Engineer: An arginine stands out on this target, a DUF86 domain-containing protein from Campylobacterota, where it meets aspartates from an antibody Fv.

The target sequence is: MYDKEIVIDLLHHMIDATEKILHRNRDICSIDDYLQDDNSLMLLDSICMQLIAIGEAVKKIDKETDKKLFKNYTTIPWREVAGMRDILSHHYFDLNAEVVYEVTTEHILNLQTVLKEILNDYP

The starting antibody is: VH: EVQLQQPGPVLVKPGASVRMSCKASGYTFTDHDMNWVKQSHGKSLEWIGIIDPDDGEAKYNQKFKGKATLTVDTSSSTAYMELNSLTSEDSAVYYCTRTQQLFLFYSTIAYWGQGTSVTVSS VL: DVVLTQTPLSLPVNIGDQASISCKSTKSLLYGKGNSRLDWYLQKPGQSPQLLIYLASKRLSGVPDRFSGSGSGTDFTLKISRVEAEDLGVYYCFQNLDDFTFGSGTKLEIK

Here is the predicted structure of the unmutated complex.
């Protein structure tokens, strides 16, 4: 038995993080756009922080629910999302830019949709 | 440093069962899936199955359903594979392998034990 | 069922030669818009397989840049620009889209 309010709160924080990522990424058209100047690198870092926060929230929800909540939503590879901190390197900008660009262009909308679906299904 | 320790060669008789271990160290055992792979002499590698050590759930290659059984002991950070009803076709090297996340939304087999050689002979 | 067919099965070379190994899949390995779920392994004599290339073209950290992977969908190539003695062994492609399947193997050996 787990605390439903903690899980709901974490789901809302994850959805909010995806909104921040979408907003921050709105003018990015290529990987190189992250690497143009100090402001672009700060933008990249800020998106990385949101992705890491999502990964940590997945870990907390898995711990709180004994891994039973996300198990039913198989279109998202939750273990890989939870490993975001290990993938992102704070001193290797080219690799981080490649990872962030793929996440933001290929995956973040689907992740957000599934998170909203989980929250709507949650009694 | 991730390490997967497997026992040395075993000799078994046809019709018997064998249970081999894979002792994991250098990481949190329950955070990563464990795979098993067969390599016959002079032949390609074959994936046997995968087990999630956190819940003990296993998925098998269809060819190995009923032949192989995967289990874990989380208190000792050890994965096990049991092969039953051994025949000469089961003589092979058996590897335990661990996935590694290498890219967002991509994990693959990256760490391998040294393998356990199983010889089935009369 | 995904089948991976490698050619050639044996590739004799001299040290310093360029080497090229093909892997063909019976099913497209594309996932999303650009990534193919194909990896390359090297098994040196007496050793376990080791990962070299993931997602068709990405080198694992520590793998020399003389190794390059290319291809997409169903057709893939591993190239070694200048073969060294430590590169000898059996190369396997591996698909990670629908269960796990290894290719038939290509033995890189001295002429």
């Amino acid at each position: 038995m787990y605390d439903k309010e903690i899980v709901i709160d974490l789901l809302h924080h994850m959805i909010d993080a995806t909104e921040k990522i979408l907003h921050r990424n709105r003018d990015i058209c290529s990987i190189d756009d992250y690497l143009q100047d100090d402001n672009s690198l700060m933008l990249l870092d800020s998106i990385c922080m949101q992705l890491i926060a999502i990964g940590e929230a997945v870990k907390k929800i898995d711990k709180e629910t004994d891994k039973k909540l996300f198990k039913n939503y198989t279109t998202i590879p939750w273990r890989e999302v939870a490993g975001m901190r290990d993938i992102l390197s704070h001193h290797y900008f080219d690799l981080n830019a490649e990872v962030v660009y793929e996440v933001t262009t290929e995956h973040i909308l689907n992740l957000q949709t599934v998170l909203k679906e989980i929250l709507n299904d949650y009694p | 440093e991730v390490q997967l320790q497997q026992p040395g060669p075993v000799l078994v008789k046809p019709g018997a069962s064998v249970r081999m271990s894979c002792k994991a160290s250098g990481y949190t055992f329950t955070d990563h899936d464990m795979n098993w792979v067969k390599q016959s002499h002079g032949k390609s590698l074959e994936w046997i199955g995968i087990i999630d050590p956190d819940d003990g759930e296993a998925k098998y290659n269809q060819k190995f359903k009923g032949k192989a059984t995967l289990t874990v002991d989380t208190s000792s950070s050890t994965a096990y594979m049991e092969l039953n009803s051994l025949t000469s076709e089961d003589s092979a090297v058996y590897y335990c392998t661990r996935t590694q996340q290498l890219f967002l939304f991509y994990s693959t087999i990256a760490y391998w034990g040294q393998g356990t050689s199983v010889t089935v002979s009369s | 069922d995904v089948v991976l067919t490698q050619t050639p099965l044996s590739l004799p070379v001299n040290i310093g030669d360029q080497a090229s190994i093909s892997c063909k899949s019976t099913k497209s390995l594309l996932y999303g818009k650009g990534n193919s779920r194909l990896d390359w392994y090297l098994q040196k004599p007496g050793q376990s397989p080791q990962l070299l290339i993931y997602l068709a073209s990405k080198r694992l950290s520590g793998v020399p840049d003389r190794f390059s992977g290319s291809g997409s969908g169903t057709d893939f190539t591993l190239k070694i620009s200048r073969v060294e003695a430590e590169d000898l062994g059996v190369y396997y492609c591996f698909q990670n889209l629908d269960d796990f399947t290894f290719g038939s193997g290509t033995k890189l050996e001295i002429k």

How do they fit together?

Analyst: All structures and binding effects here come from computational prediction, not from laboratory measurement. Numbering is sequential along each chain, with no antibody scheme applied. That arginine is the target's Arg79, and it forms salt bridges with heavy-chain Asp33 and Asp52. CDR-H3 lies against helices bearing the target's Glu80, Val81, Met84 and Val103, while the light chain faces its acidic Glu98, Glu102 and Glu106.

Engineer: What does heavy-chain Y106E in CDR-H3 do?

Analyst: It underperforms the starting design in silico and is dropped. Tyr106 only grazes the target's Glu80, and with glutamate there is no reliable pose to interpret. An acid near Glu80 may be repelled, or the ring may help shape the loop.

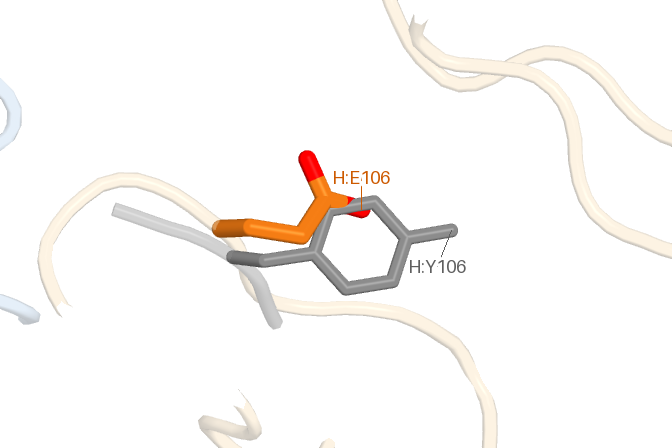
Heavy-chain Y106E is shown with the old side chain gray and the new one orange; target residues, blue in close-ups, are too distant to appear here. In every panel, a dashed line is a polar contact in that particular model; only those that persist from model to model count as bonds in the text.

Engineer: And heavy-chain S107G, next door?

Analyst: The calculation strongly disfavors it, so the starting design stays. Ser107 hydrogen-bonds to the target's Glu80, whereas the glycine design cannot be placed with confidence. Glycine removes the hydroxyl and loosens the backbone, and either could unsettle the loop.

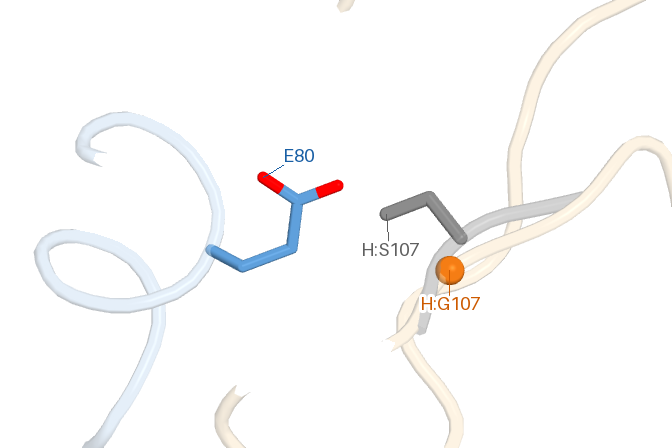
Heavy-chain S107G is shown beside the target's Glu80.

Engineer: How about heavy-chain F105W + light-chain G32D?

Analyst: The pair outperforms the start in silico and becomes the best design so far. In CDR-H3, Phe105 rests on the target's Pro77, Val81 and His107. Tryptophan keeps those and reaches Met84, Val103 and Leu111, apparently filling a largely hydrophobic patch more fully.

In CDR-L1, Gly32 hardly meets the target's Glu106. Aspartate lies against it and hydrogen-bonds to the target's His107, but brings negative charge close to Glu102 and Glu106. Elsewhere, heavy-chain Asp52 gains a salt bridge to the target's Lys67, and heavy-chain Leu104 reaches its Val99. Since the mutations arrive together, neither can take the credit alone.

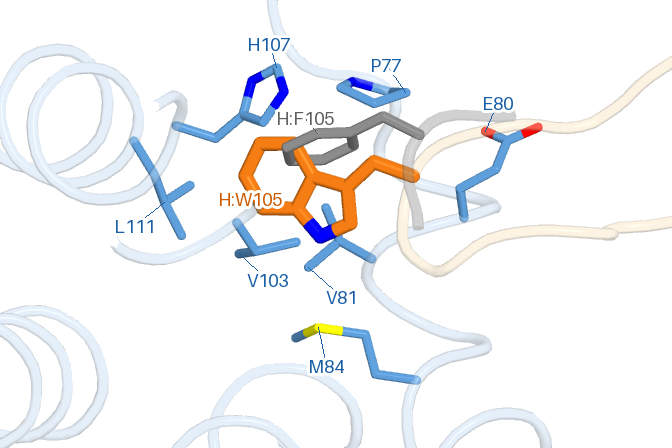
Heavy-chain F105W is shown among target residues including Pro77, Val81, Met84, Val103, His107 and Leu111.

Engineer: What happens with heavy-chain L104P in CDR-H3?

Analyst: It outperforms the best design so far by a wide margin in silico and is carried forward. Leucine contacts the target's Met84, Ile87, Leu88, Val99 and Val103, while proline sits against Val99, Glu102 and Val103. Heavy-chain Gln101 and Phe103 also lose touch with the target's Gly83 and Val99, respectively. These contacts do not explain the gain. Proline restricts the backbone, so it may hold the loop in a suitable shape.

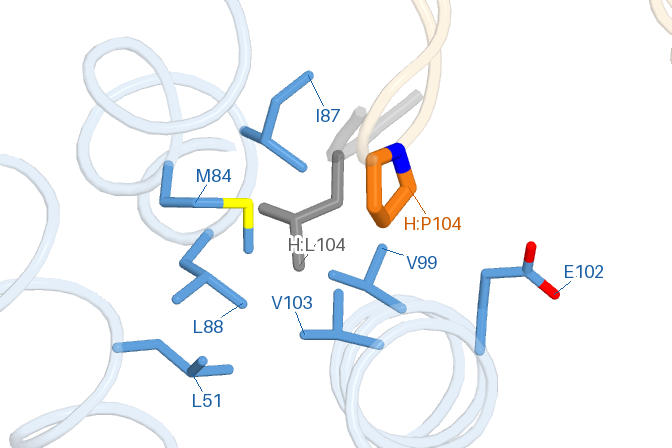
Heavy-chain L104P is shown with target residues including Met84, Ile87, Leu88, Val99, Glu102 and Val103.

Engineer: What about light-chain Y31R in CDR-L1?

Analyst: The calculation puts it about level, and tyrosine stays. Tyr31 leans on the target's His107, while arginine finds no lasting partner despite the acids nearby. That ring contact seems dispensable.

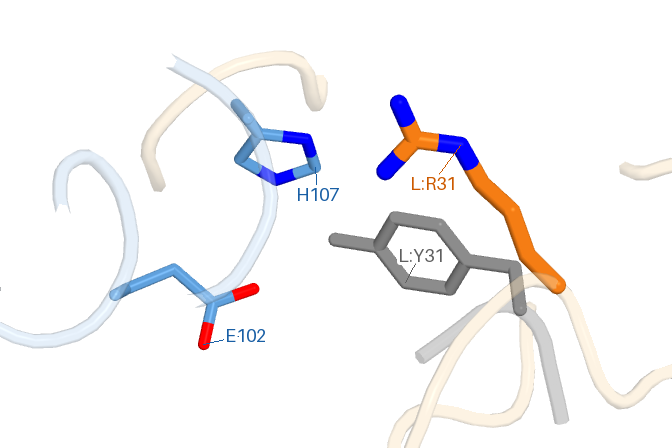
Light-chain Y31R is shown near the target's Glu102 and His107.

Engineer: And light-chain D32S, in the same loop?

Analyst: This is favored by the calculation and joins the best design so far. Asp32 sits close to the like charges of the target's Glu102 and Glu106. Serine keeps the contact with Glu106 and hydrogen-bonds to Glu102. Relief of charge repulsion is a likely reason for the gain.

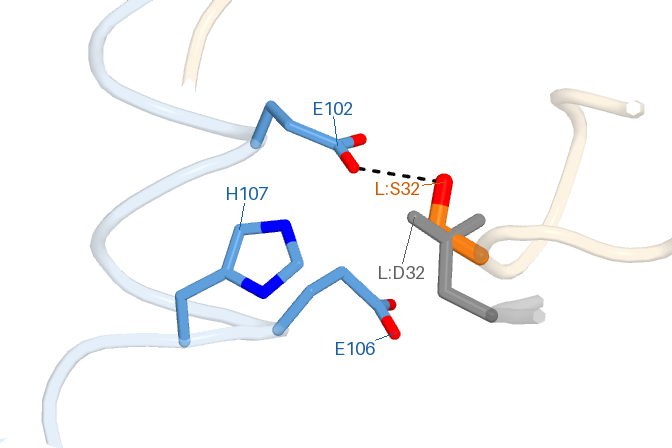
Light-chain D32S is shown with the target's Glu102, Glu106 and His107.

Engineer: How does heavy-chain F103Y in CDR-H3 fare?

Analyst: It roughly ties in silico and is not kept. Phe103 lies across the target's Glu98, Val99 and Glu102. Tyrosine stays on Glu102 and hydrogen-bonds to Glu98 but leaves Val99, while heavy-chain Pro104 picks up the target's Ile87. The gains and losses may cancel.

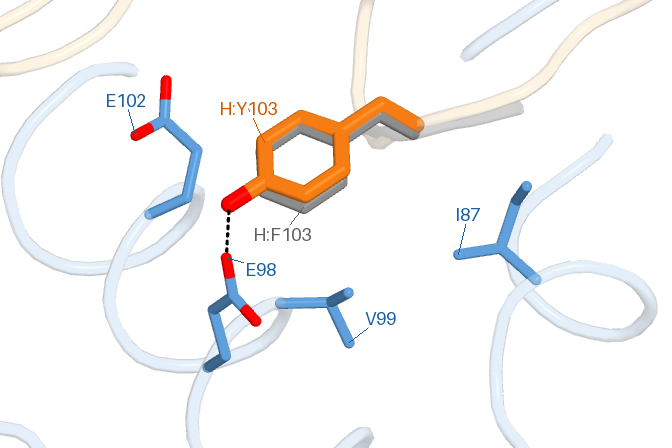
Heavy-chain F103Y is shown with the target's Ile87, Glu98, Val99 and Glu102.

Engineer: What of heavy-chain F103Y + light-chain S32K?

Analyst: The calculation shows no real preference, so neither is adopted. Tyr103 again hydrogen-bonds to the target's Glu98 and leaves Val99, and heavy-chain Pro104 again reaches Ile87. Light-chain Lys32 gives up serine's bond to the target's Glu102 and only skims its Glu106 and Asn110. This suggests that avoiding an acid here matters more than that particular bond, though the pairing limits the inference.

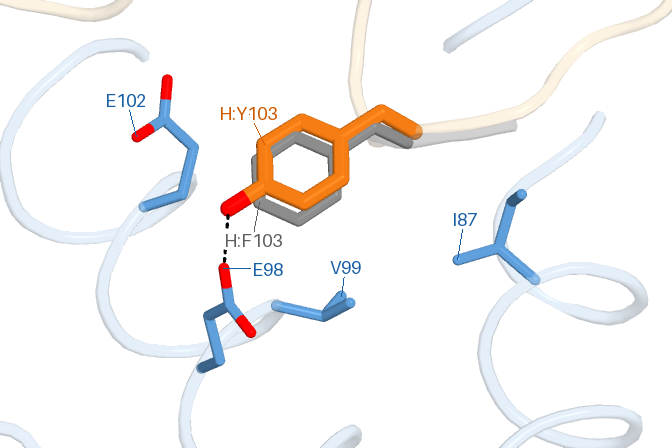
Heavy-chain F103Y, from the paired design, is shown beside the target's Ile87, Glu98, Val99 and Glu102.

Engineer: What does light-chain K33R in CDR-L1 do?

Analyst: The computed outcome is essentially unchanged, and lysine remains. Lys33 has only marginal contact with the target's Glu106 in the best design so far. Arginine hydrogen-bonds to it through the backbone, which requires no particular side chain.

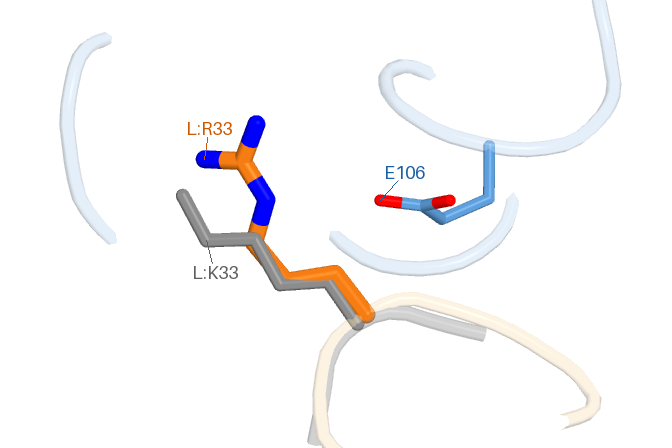
Light-chain K33R is shown next to the target's Glu106.

Engineer: And heavy-chain T30V in CDR-H1?

Analyst: It is neither favored nor disfavored by the calculation, so threonine stays. The backbone of Thr30 hydrogen-bonds to the target's Arg79, which valine merely brushes. That bond appears to contribute little.

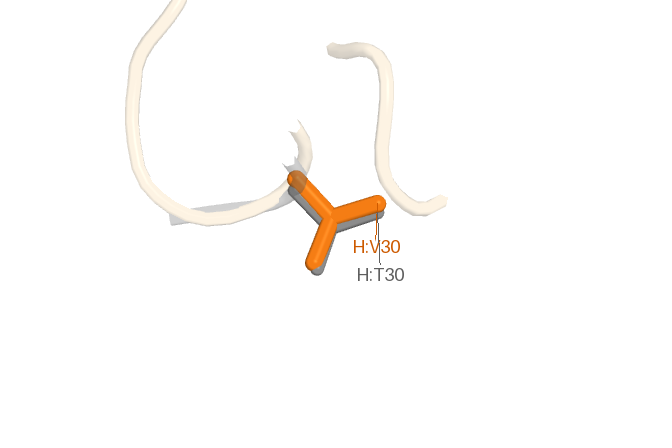
Heavy-chain T30V is shown with no target residue near enough to draw.

Engineer: How about heavy-chain Q101H in CDR-H3?

Analyst: It underperforms in silico and is set aside. Both side chains fit against the target's Glu80, Gly83 and Ile87, but only glutamine hydrogen-bonds to the backbone of Glu80. Its flexible amide probably achieves a geometry that the histidine ring cannot.

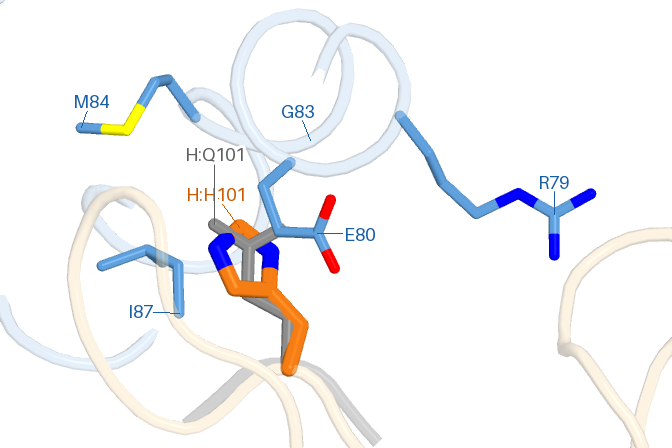
Heavy-chain Q101H is shown with the target's Arg79, Glu80, Gly83, Met84 and Ile87.

Engineer: What comes of heavy-chain D52E + Y106R?

Analyst: The calculation heavily disfavors the pair, and both are discarded. In CDR-H2, Asp52 forms salt bridges with the target's Lys67 and Arg79, while glutamate holds no stable contact despite its identical charge. Arg106, like the tyrosine, scarcely reaches the target's Glu80, and heavy-chain Pro104 loses the target's Met84. The longer acid may fit poorly, but replacing Tyr106 could also contribute, as Y106E suggests.

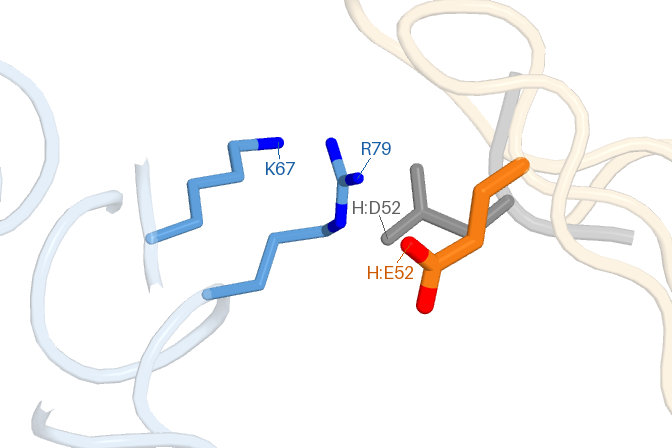
Heavy-chain D52E is shown with the target's Lys67 and Arg79.

Engineer: And heavy-chain F103Q?

Analyst: It underperforms badly in silico, so phenylalanine stays. The ring's packing against the target's Glu98, Val99 and Glu102 gives way to glancing contact with Val99 and Glu102. Light-chain Ser32 loses its bond to Glu102, although heavy-chain Pro104 gains the target's Ile87. With tyrosine tolerated, the position seems to need a broad aromatic face.

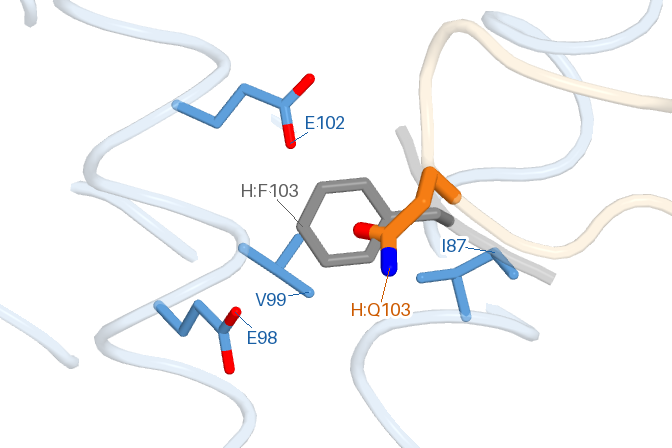
Heavy-chain F103Q is shown among the target's Ile87, Glu98, Val99 and Glu102.

Engineer: What happens with heavy-chain W105G?

Analyst: It is sharply disfavored by the calculation, and tryptophan is retained. All the ring's packing on the target's hydrophobic patch disappears, leaving glycine with a backbone hydrogen bond to the target's Glu80.

The pose shifts as well. Heavy-chain Asp31 and Gln100 reach the target's Lys67 and His90, respectively, and heavy-chain Gln101 bonds to the side chain of Glu80 instead of its backbone. Heavy-chain Glu57 and Pro104 lose the target's Lys71 and Met84. The large ring probably anchors the whole arrangement.

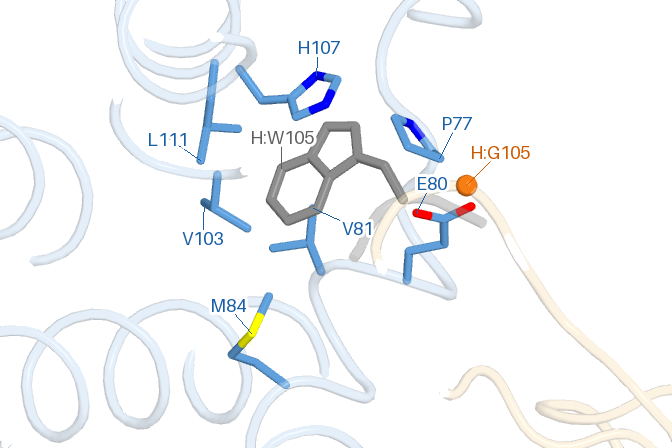
Heavy-chain W105G is shown with target residues including Pro77, Glu80, Val81, Met84, Val103 and His107.

Engineer: What about heavy-chain D31N in CDR-H1?

Analyst: It about matches the best design so far in silico and is not adopted. Both residues only skirt the target's Arg79, so the charge seems to matter little here.

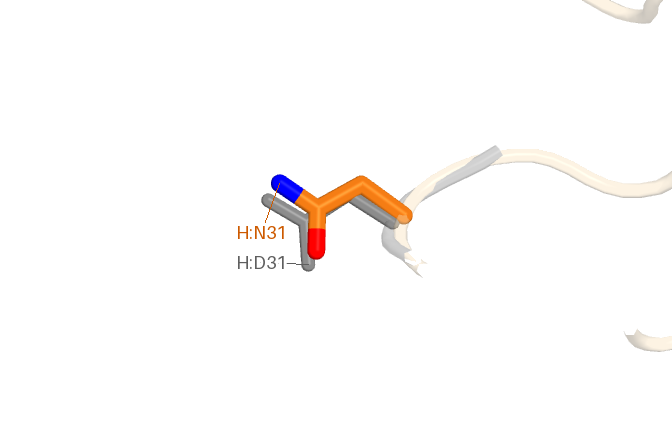
Heavy-chain D31N is shown without target residues, none being close enough to draw.

Engineer: Which design is best overall?

Analyst: The one with heavy-chain F105W + L104P and light-chain G32S, reached by way of aspartate. It far outperforms the start in silico, and its interface is predicted with confidence.

Its sequence is: VH: EVQLQQPGPVLVKPGASVRMSCKASGYTFTDHDMNWVKQSHGKSLEWIGIIDPDDGEAKYNQKFKGKATLTVDTSSSTAYMELNSLTSEDSAVYYCTRTQQLFPWYSTIAYWGQGTSVTVSS VL: DVVLTQTPLSLPVNIGDQASISCKSTKSLLYSKGNSRLDWYLQKPGQSPQLLIYLASKRLSGVPDRFSGSGSGTDFTLKISRVEAEDLGVYYCFQNLDDFTFGSGTKLEIK

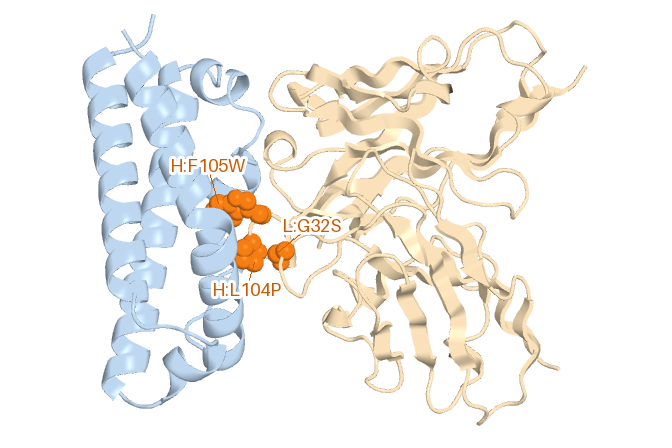
The whole final complex is shown with the target pale blue, the antibody pale orange and the side chains that differ from the start as orange spheres.

Engineer: So what does this target want from a binder?

Analyst: The predictions favor an interface built around heavy-chain CDR-H3. Position 105 takes a large aromatic on the target's patch around Val81, Met84 and Val103, position 104 takes proline, and position 103 takes phenylalanine or tyrosine. Heavy-chain Gln101 and Ser107 supply hydrogen bonds to the backbone and side chain of the target's Glu80.

Around that core, heavy-chain Asp33, Asp52, Asp54 and Glu57 meet the target's basic Arg79, Lys67 and Lys71. On the target's acidic side, neutral light-chain Ser32 and Asn35 bond to Glu102, and light-chain Lys58 pairs with Glu98.

For predicted binding, avoid an acid at light-chain 32 or heavy-chain 106, removing the rings at heavy-chain 103 or 105, and giving up the hydrogen bonds to Glu80. Heavy-chain D52E + Y106R is also disfavored, though which mutation is responsible remains open.